Side-chain swaps in an antibody Fv against an anti-anti-sigma factor

The target is an anti-anti-sigma factor from Novispirillum itersonii. Its site is mostly helical, with a few loop residues, and mixes hydrophobic side chains with polar and charged ones.

Target sequence: MDYTVTSSGDTRTASLKGRLTFQEQRLFRTLIEDMFSEAAARYVIDLKQVEYIDSSGLGMLLIARKRAQQAKAVIALTNVPANARETFTTARFEDLFEISG

Starting Fv: VH: QVQLQESGPGLVKPSETLSLTCTVSGGSHIFFLISWIRQPPGKGLEWIGYIDKLGYTEYNPSLKSRVTISVDTAKNQFSLNLNSVTAADTAVYYCARRDINVDDIPKAFLGIGVWGQGTPVTVSS VL: DIVMTQSPLSLPVTPGEPASMSCRSSQSLLDSDGDNSLDWYLQKPGQSPQLLIYLASNRFSGVSDRFSGSGSGTNFTLKISRVEAEDVGVYYCMQFYGTPYTFGPGTKVDIK

Predicted structure:
């Protein structure tokens, strides 16, 4: 998995690429530190280039949400992969994140 | 509270398929991995692979051509199928659970904290 | 594959005395966040393995404080401050830095 973090206005966006699975947890912790290294009103995780997400990947997104809550900021997910959409609905991620794309 | 139960035949003929099931009871969430691990008599431990509740698998390359791990989410059951077995596949087979920490705690990599009792499998004519 | 080695392979012990064993990996298990992807397991005679230590140095819930893990990178140590009779068994280290996950050959601990 690779990522880039960019800022535009009061929004920081992490664009993820590849797999978001158990093996990527080390990189995800680095991503979280990078995303939250600067204050923002809104944090976005862009999943457009993510091939699929396992249950560990869902857990990582929940960790990111907790960090955004601690920062009193909005957390959003964009471009949720098709293979994860049913699981997102069953887990009610729409109640936890802004979801678009 | 979380318990794992392996089940399946203890004797399998050479060239046939070994089929085992691990039933997970207790707990209510999806944030764990089920690993299959085996131990030949008098020898060490070999990781076969893991699966999560969404069906994502990783396999030991040494077994990948013969192994399938699957999940029945409705029954909370995880299955191991190993094709074309030989005497070298005689072992005790364990299923084991690694929990995934989803709290805002940096230690997301918990160890394999829950193991089944293991089920002995003999490959013999 | 990451090769794990352990020494000694056999460790006779006297109850009440300290014991120490080593685990070495063929490549570093240290990640960028300072965690080592290494666990220690004990398999008592006739039983399933049980987790003792995760991430090289963290005791699992319910594990006696007589057990401690240390080390980083490629070299790791498990210590028992005061050996008890129920500590008999085979101690395995396992790396989960990369697939396939691999175990060491074990250190068999027996009473002298």
């Amino acid at each position: 998995m690779d990522y880039t973090v960019t800022s535009s206005g009061d929004t920081r966006t992490a664009s993820l690429k590849g797999r978001l699975t158990f093996q990527e947890q080390r990189l995800f912790r680095t991503l979280i530190e990078d995303m939250f290294s600067e204050a923002a009103a809104r944090y976005v995780i862009d999943l457009k280039q993510v091939e699929y997400i396992d249950s560990s990947g869902l857990g990582m997104l929940l960790i990111a949400r907790k960090r955004a809550q601690q920062a009193k900021a909005v957390i959003a997910l964009t471009n949720v992969p098709a293979n994860a959409r049913e699981t997102f609905t069953t887990a009610r991620f729409e109640d936890l994140f802004e979801i678009s794309g | 509270q979380v318990q794992l139960q392996e089940s399946g035949p203890g004797l399998v003929k050479p060239s046939e398929t070994l089929s085992l099931t691990c039933t997970v009871s207790g707990g209510s969430h999806i944030f764990f991995l089920i690993s299959w691990i085996r131990q030949p008599p008098g020898k060490g431990l070999e990781w076969i692979g893991y699966i999560d509740k969404l069906g994502y698998t990783e396999y030991n390359p040494s077994l990948k051509s013969r192994v399938t791990i699957s999940v029945d989410t409705a029954k909370n059951q995880f299955s191991l199928n190993l094709n074309s077995v030989t005497a070298a596949d005689t072992a005790v087979y364990y299923c084991a659970r690694r929990d995934i920490n989803v709290d805002d705690i940096p230690k997301a990599f918990l160890g394999i904290g829950v193991w089944g009792q293991g089920t002995p499998v003999t490959v013999s004519s | 594959d990451i090769v794990m080695t352990q020494s000694p392979l056999s460790l006779p012990v006297t109850p009440g005395e300290p014991a120490s064993m080593s685990c070495r990996s063929s490549q570093s298990l240290l990640d960028s966040d300072g965690d080592n992807s290494l666990d220690w397991y004990l398999q008592k005679p006739g039983q399933s393995p049980q987790l003792l230590i995760y991430l090289a140095s963290n005791r699992f819930s319910g594990v006696s404080d007589r057990f401690s893990g240390s080390g980083s990178g490629t070299n790791f140590t498990l210590k028992i401050s005061r050996v008890e009779a129920e500590d008999v068994g085979v101690y395995y280290c396992m790396q989960f830095y990369g697939t396939p996950y691999t175990f060491g050959p074990g250190t068999k601990v027996d009473i002298k």

Numbering runs sequentially along each chain and follows no antibody scheme. Binder residues are marked heavy or light, and unmarked residues belong to the target. All structures and changes in binding here come from prediction, not experiment.

At the start, the heavy chain covers F22, the loop around Y52 and D54, and the helix from S55 to K66, while the light chain meets Q23, R26 and R29. Each variant is built on and compared with the best design so far, the incumbent, and its swaps carry forward only if it takes over.

1. Light L30->I is predicted to diminish binding. This CDR-L1 leucine has no lasting contact with the target, and the variant cannot be placed reliably, so contacts do not explain the loss.

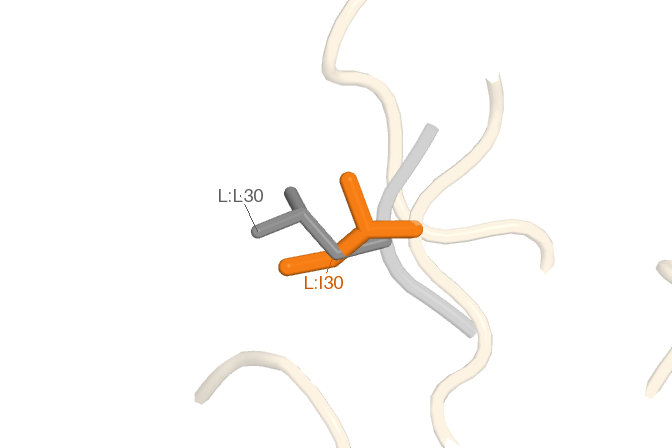
Light L30->I is overlaid on the earlier pose, old side chain gray and new orange, with no target residue (blue in other close-ups) near enough to draw. Throughout, dashed lines are the polar contacts of just the one model drawn; a bond that most other predictions lack is treated as absent in the text.

2. Heavy Y50->K is strongly disfavored by the calculation. The CDR-H2 tyrosine rests against F22, and the variant has no dependable binding mode. A flexible, charged lysine is probably a poor partner for that aromatic ring.

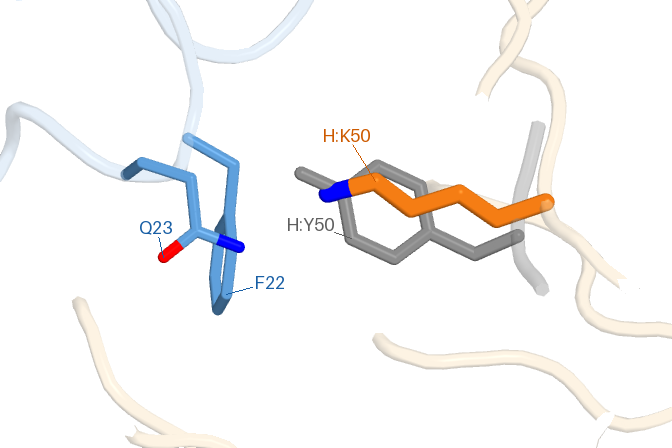
Heavy Y50->K is shown with target F22 and Q23.

3. With heavy F31->Y and heavy L54->S, predicted binding is much weaker. The CDR-H1 phenylalanine lies over L58, G59 and L62, and the CDR-H2 leucine meets D54, L58 and T87. Both swaps bring hydroxyls to largely nonpolar contacts, a plausible cost, though the new pose is uncertain and neither swap is tested alone.

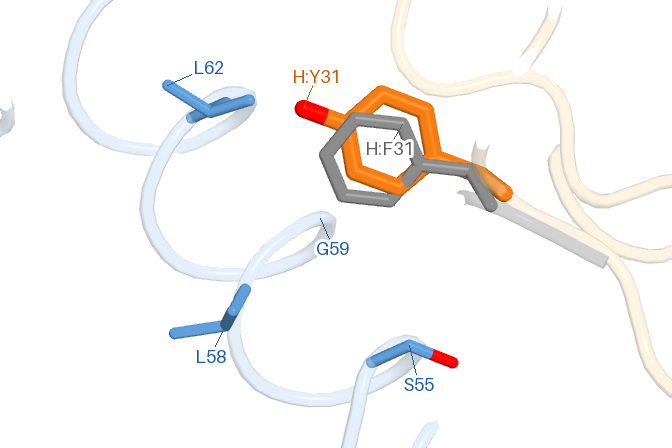
Heavy F31->Y is overlaid on the earlier pose beside target S55, L58, G59 and L62.

4. Heavy D104->Q with light D31->Q leaves predicted binding about level, so the incumbent stays. Heavy 104 does not engage the target in either form. Light 31 gives up its salt bridge to R26 but lies against both R26 and R29. That charge pair may be dispensable, although contacts gained elsewhere could be compensating.

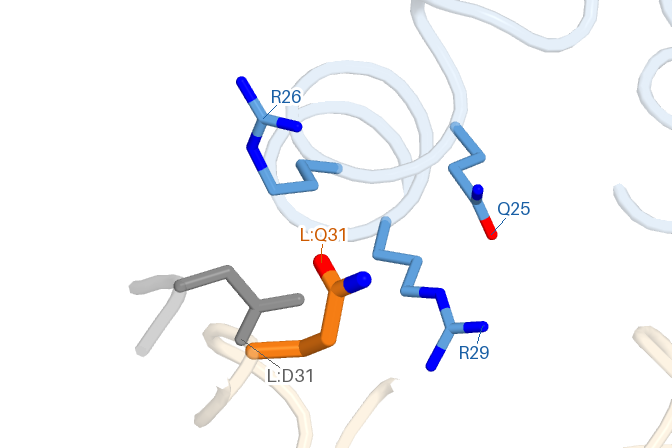
Light D31->Q is shown with target Q25, R26 and R29.

5. Heavy V102->T with heavy I105->L comes out ahead in the prediction and becomes the incumbent. Both sit in CDR-H3. Threonine keeps valine's contact with G59 and adds L62, while leucine reaches R29, I32 and I63 from a previously unengaged position. Broader coverage of the helices may help, but this variant cannot tell us which swap matters.

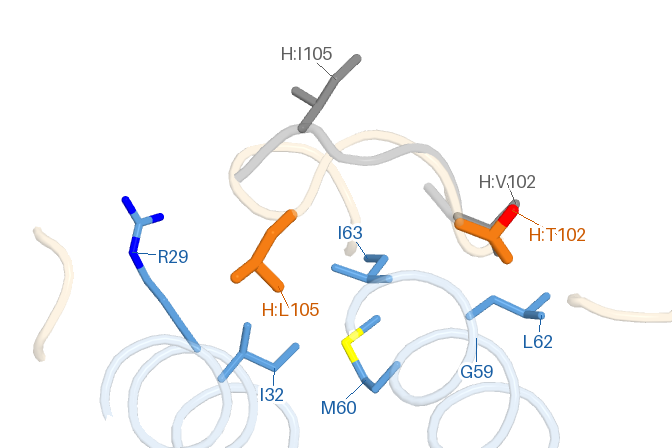
Heavy I105->L and heavy V102->T appear with target R29, I32, G59, M60, L62 and I63.

6. Heavy D52->N, heavy I100->T and light Y97->E together are predicted to be very harmful. In the incumbent, heavy D52 hydrogen-bonds to S55, heavy I100 touches F22 and S56, and light Y97 lies against R26 and bonds to it through the backbone. Removing the negative charge near D54 looks attractive on paper, but any relief may be outweighed by lost packing or hydrogen bonds. No trustworthy pose emerges to settle it.

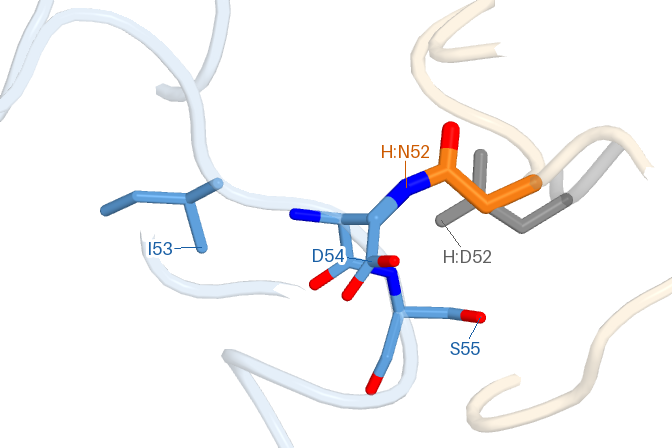
Heavy D52->N is shown with target I53, D54 and S55.

7. Heavy Y56->K with light Y101->F comes out behind in the prediction. In CDR-H2, lysine keeps Y52 and D54, loses T21 and hydrogen-bonds to the I53 backbone. In CDR-L3, phenylalanine keeps F22 but lacks the hydroxyl to bond with Q23. The Fv also adopts a different pose, making blame hard to assign.

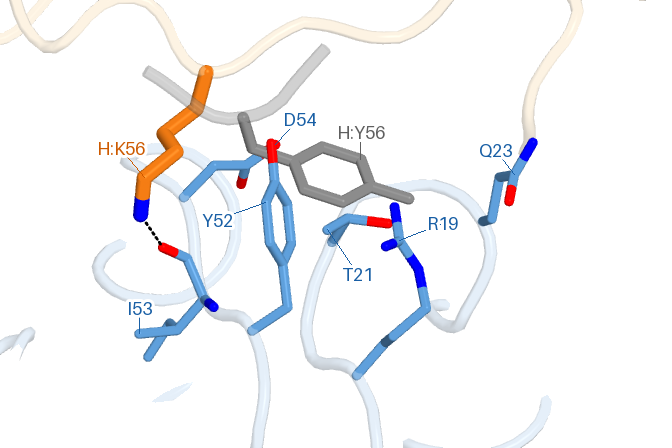
Heavy Y56->K appears among target R19, T21, Q23, Y52, I53 and D54.

8. Heavy A108->L, light D31->F and light Y101->F are predicted to boost binding, and all three carry forward. The CDR-H3 alanine only grazes M60 and I63, whereas leucine settles against both. Light F31 spreads across Q25, R26 and R29, where aspartate meets only R26, and light F101 again keeps F22 without the Q23 bond. Leucine suits a greasy patch and aromatic rings lie well along arginines, so better packing is a likely reason, though the credit cannot be divided.

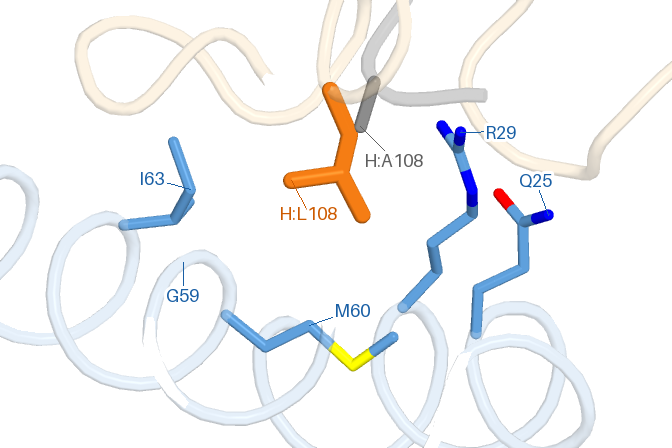
Heavy A108->L is shown with target Q25, R29, G59, M60 and I63.

9. Heavy Y56->R, heavy E58->D and heavy F109->G are disfavored by the calculation. Arginine preserves most of the tyrosine's contacts but no longer rests against I53, and the shorter aspartate loses Q23. Glycine leaves only a trace of the contact that the CDR-H3 ring makes with F22, Q25 and S56. Each loss could contribute.

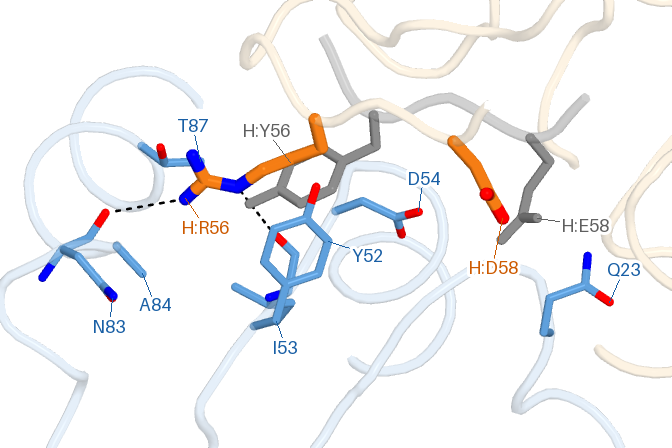
Heavy Y56->R and heavy E58->D appear with target residues including Q23, Y52, I53 and D54.

10. Heavy Y56->K alone makes predicted binding weaker. Lysine retains Y52, D54 and the hydrogen bond to the I53 backbone, but loses the packing against I53. Nearby, heavy Y50 leaves F22, and heavy I30 loses its bond to S55. This isolated swap suggests that the tyrosine's broad ring fits the loop better than a flexible cation does, even beside acidic D54.

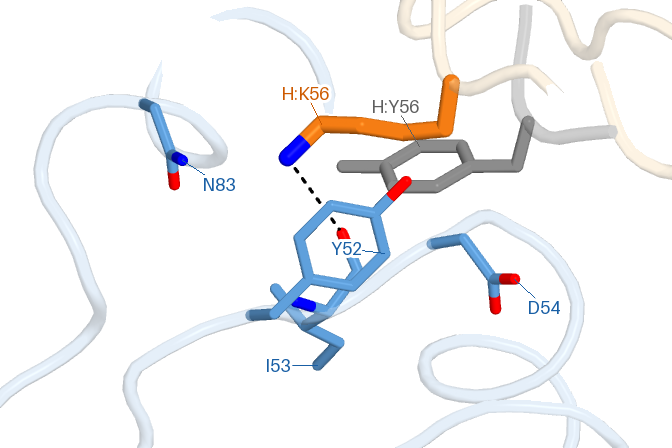
Heavy Y56->K is shown with target Y52, I53, D54 and N83.

11. Heavy R98->F with light T99->L is predicted to be harmful. Neither residue at heavy 98 holds a contact here, so any effect there is presumably indirect. At light 99, in CDR-L3, a hydrogen bond to Q23 gives way to nonpolar contact, which may suit that amide less well. Light F31 also slips off R29.

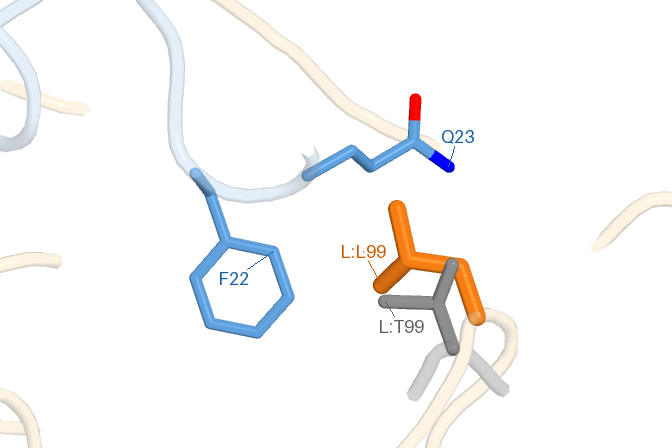
Light T99->L is shown with target F22 and Q23.

12. Heavy Y56->H, light F31->M and light T99->I come out behind in the prediction. Histidine gains a hydrogen bond to Y52 but loses I53. Methionine keeps Q25 without either arginine, and isoleucine merely brushes Q23 where threonine bonds to it. Thinner light-chain contact is one plausible cause.

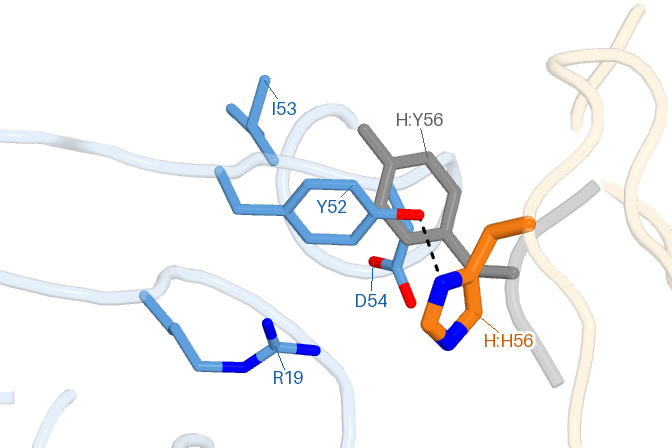
Heavy Y56->H appears beside target R19, Y52, I53 and D54.

13. Heavy F31->D, heavy L105->V and heavy F109->I are predicted to diminish binding sharply. The variant has no reliable placement, so only the old contacts can guide us. Aspartate would put a charge against L58 and L62, valine shortens the reach toward F28, I32 and I63, and isoleucine removes the ring beside F22. Burying a charge is usually costly, but its share here is unknown.

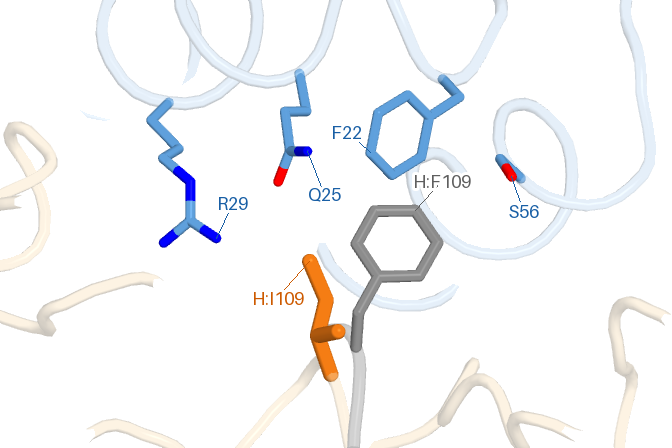
Heavy F109->I is overlaid on the earlier pose with target F22, Q25, R29 and S56.

14. With light F31->T, light F96->G and light T99->D, predicted binding is far weaker. Threonine only skims R26 where the ring spans Q25, R26 and R29. Glycine loses a faint contact with F22 and Q25, and aspartate fails to keep the Q23 bond. Together they appear to strip away much of the light chain's grip.

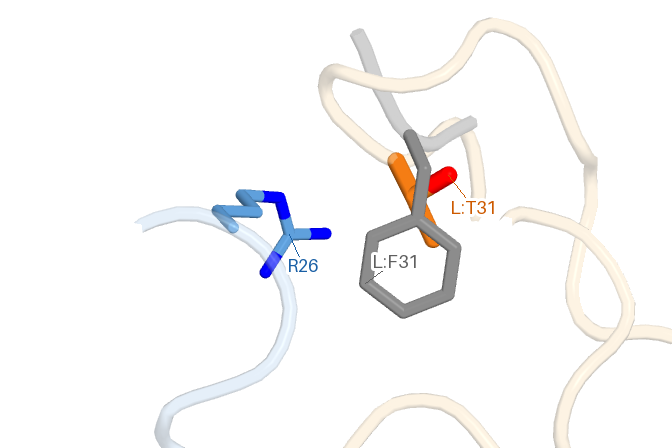
Light F31->T is shown by target R26, with the old binder overlaid on the new pose.

15. Heavy L105->I is favored by the calculation, and this return to the starting residue joins the incumbent. Leucine contacts F28, R29, I32 and I63, while isoleucine holds none of them, so local contacts do not explain the gain. Elsewhere, heavy F31 reaches F93, heavy N101 bonds to the G59 backbone and heavy P106 meets K66, though heavy T102 leaves L62. CDR-H3 may simply sit better this way, with heavy L108 already covering I63.

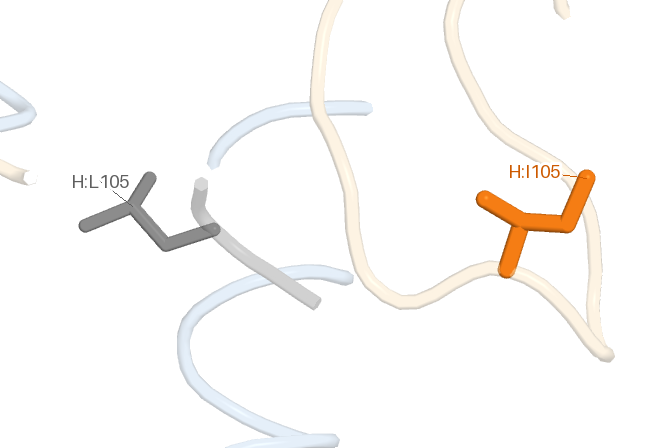
Heavy L105->I is shown with the old binder overlaid on the new pose and no target residue near enough to draw.

16. Heavy Y56->K, heavy I105->L and light T99->L are predicted to diminish binding. Lysine loses T21, heavy L105 engages F28, R29, M60 and I63, and light L99 firms up a marginal contact with Q23. However, the pose shifts, pulling heavy F31 off F93 and heavy Y50 off F22. The result agrees with the single swaps at heavy 56 and heavy 105.

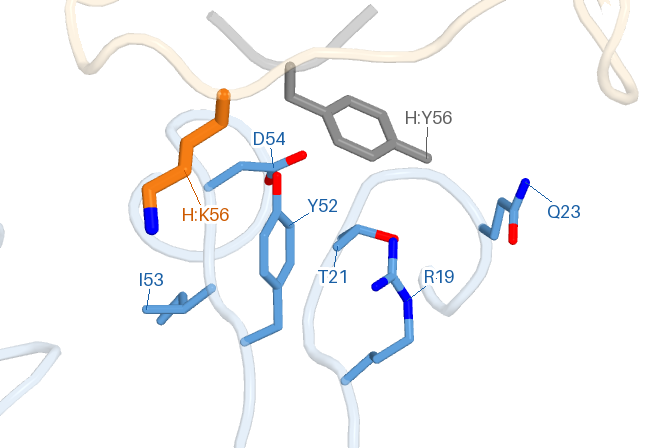
Heavy Y56->K is shown with target R19, T21, Q23, Y52, I53 and D54.

17. Heavy L108->V with light Y97->R comes out far behind in the prediction. In a shifted pose, valine meets Q25 in place of R29, M60 and I63, perhaps because it is too short for that patch. Light 97 makes only glancing contact either way, though arginine adds positive charge near an already basic helix. Either swap could be responsible.

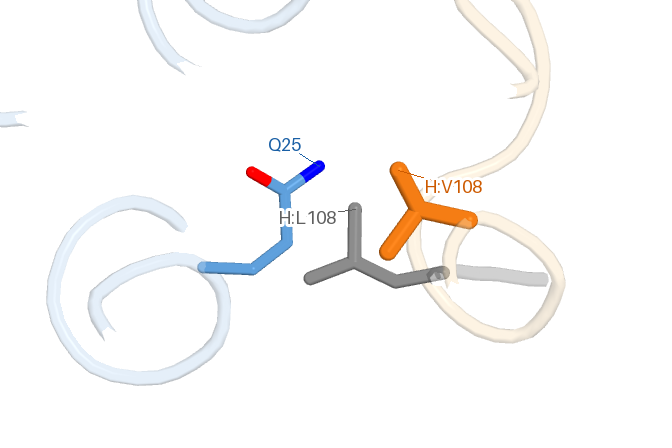
Heavy L108->V is shown by target Q25, with the old binder overlaid on the new pose.

18. Heavy Y56->W, heavy E58->Q and light F31->W are strongly disfavored by the calculation. The old residues respectively cover T21, Y52 and D54, hydrogen-bond to Q23, and span Q25, R26 and R29. Tryptophan may be too bulky at one or both sites, but without a credible pose that remains a guess.

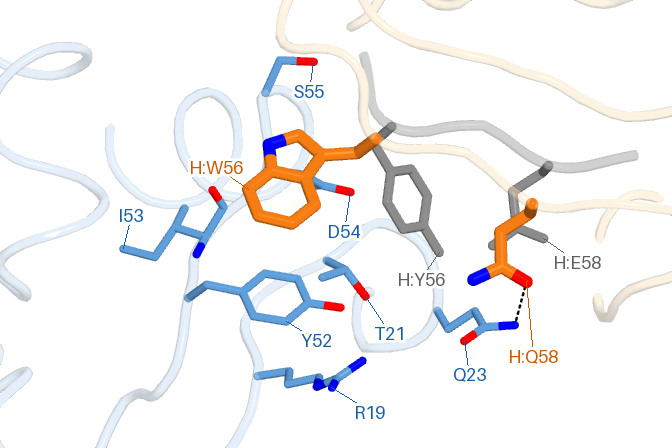
Heavy Y56->W and heavy E58->Q appear with target residues including R19, T21, Q23, Y52 and D54.

The best design overall is variant 15, with a confidently modelled interface and predicted binding far stronger than at the start. It carries heavy V102->T, heavy A108->L, light D31->F and light Y101->F.

Final Fv: VH: QVQLQESGPGLVKPSETLSLTCTVSGGSHIFFLISWIRQPPGKGLEWIGYIDKLGYTEYNPSLKSRVTISVDTAKNQFSLNLNSVTAADTAVYYCARRDINTDDIPKLFLGIGVWGQGTPVTVSS VL: DIVMTQSPLSLPVTPGEPASMSCRSSQSLLFSDGDNSLDWYLQKPGQSPQLLIYLASNRFSGVSDRFSGSGSGTNFTLKISRVEAEDVGVYYCMQFYGTPFTFGPGTKVDIK

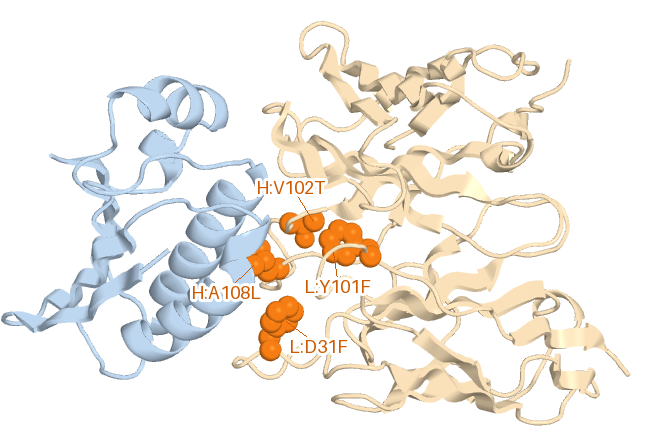
The whole final complex has the target in pale blue and the binder in pale orange, with side chains that differ from the start as orange spheres.

For this target, the predictions favor broad hydrophobic and aromatic coverage. F22 is surrounded by the rings of heavy Y50, heavy F109, light F96 and light F101. The helix from L58 to I63 takes phenylalanine at heavy 31 and leucine at heavy 108, and the loop at Y52 to D54 takes tyrosine at heavy 56. Along Q25, R26 and R29, the favored arrangement is phenylalanine at light 31, with light D33 and light D35 forming salt bridges to R29. Heavy D52 and heavy E58 supply hydrogen bonds to S55 and Q23, respectively.

The clearest predicted preferences at the interface, from single swaps, are tyrosine over lysine at heavy 50 and heavy 56, and isoleucine over leucine at heavy 105 in the final loop, even though leucine touches more of the target. Less directly, the combined swaps argue against polar residues on the hydrophobic helix, smaller side chains at heavy 108, heavy 109 or light 31, and enlarging the rings at heavy 56 and light 31 to tryptophan.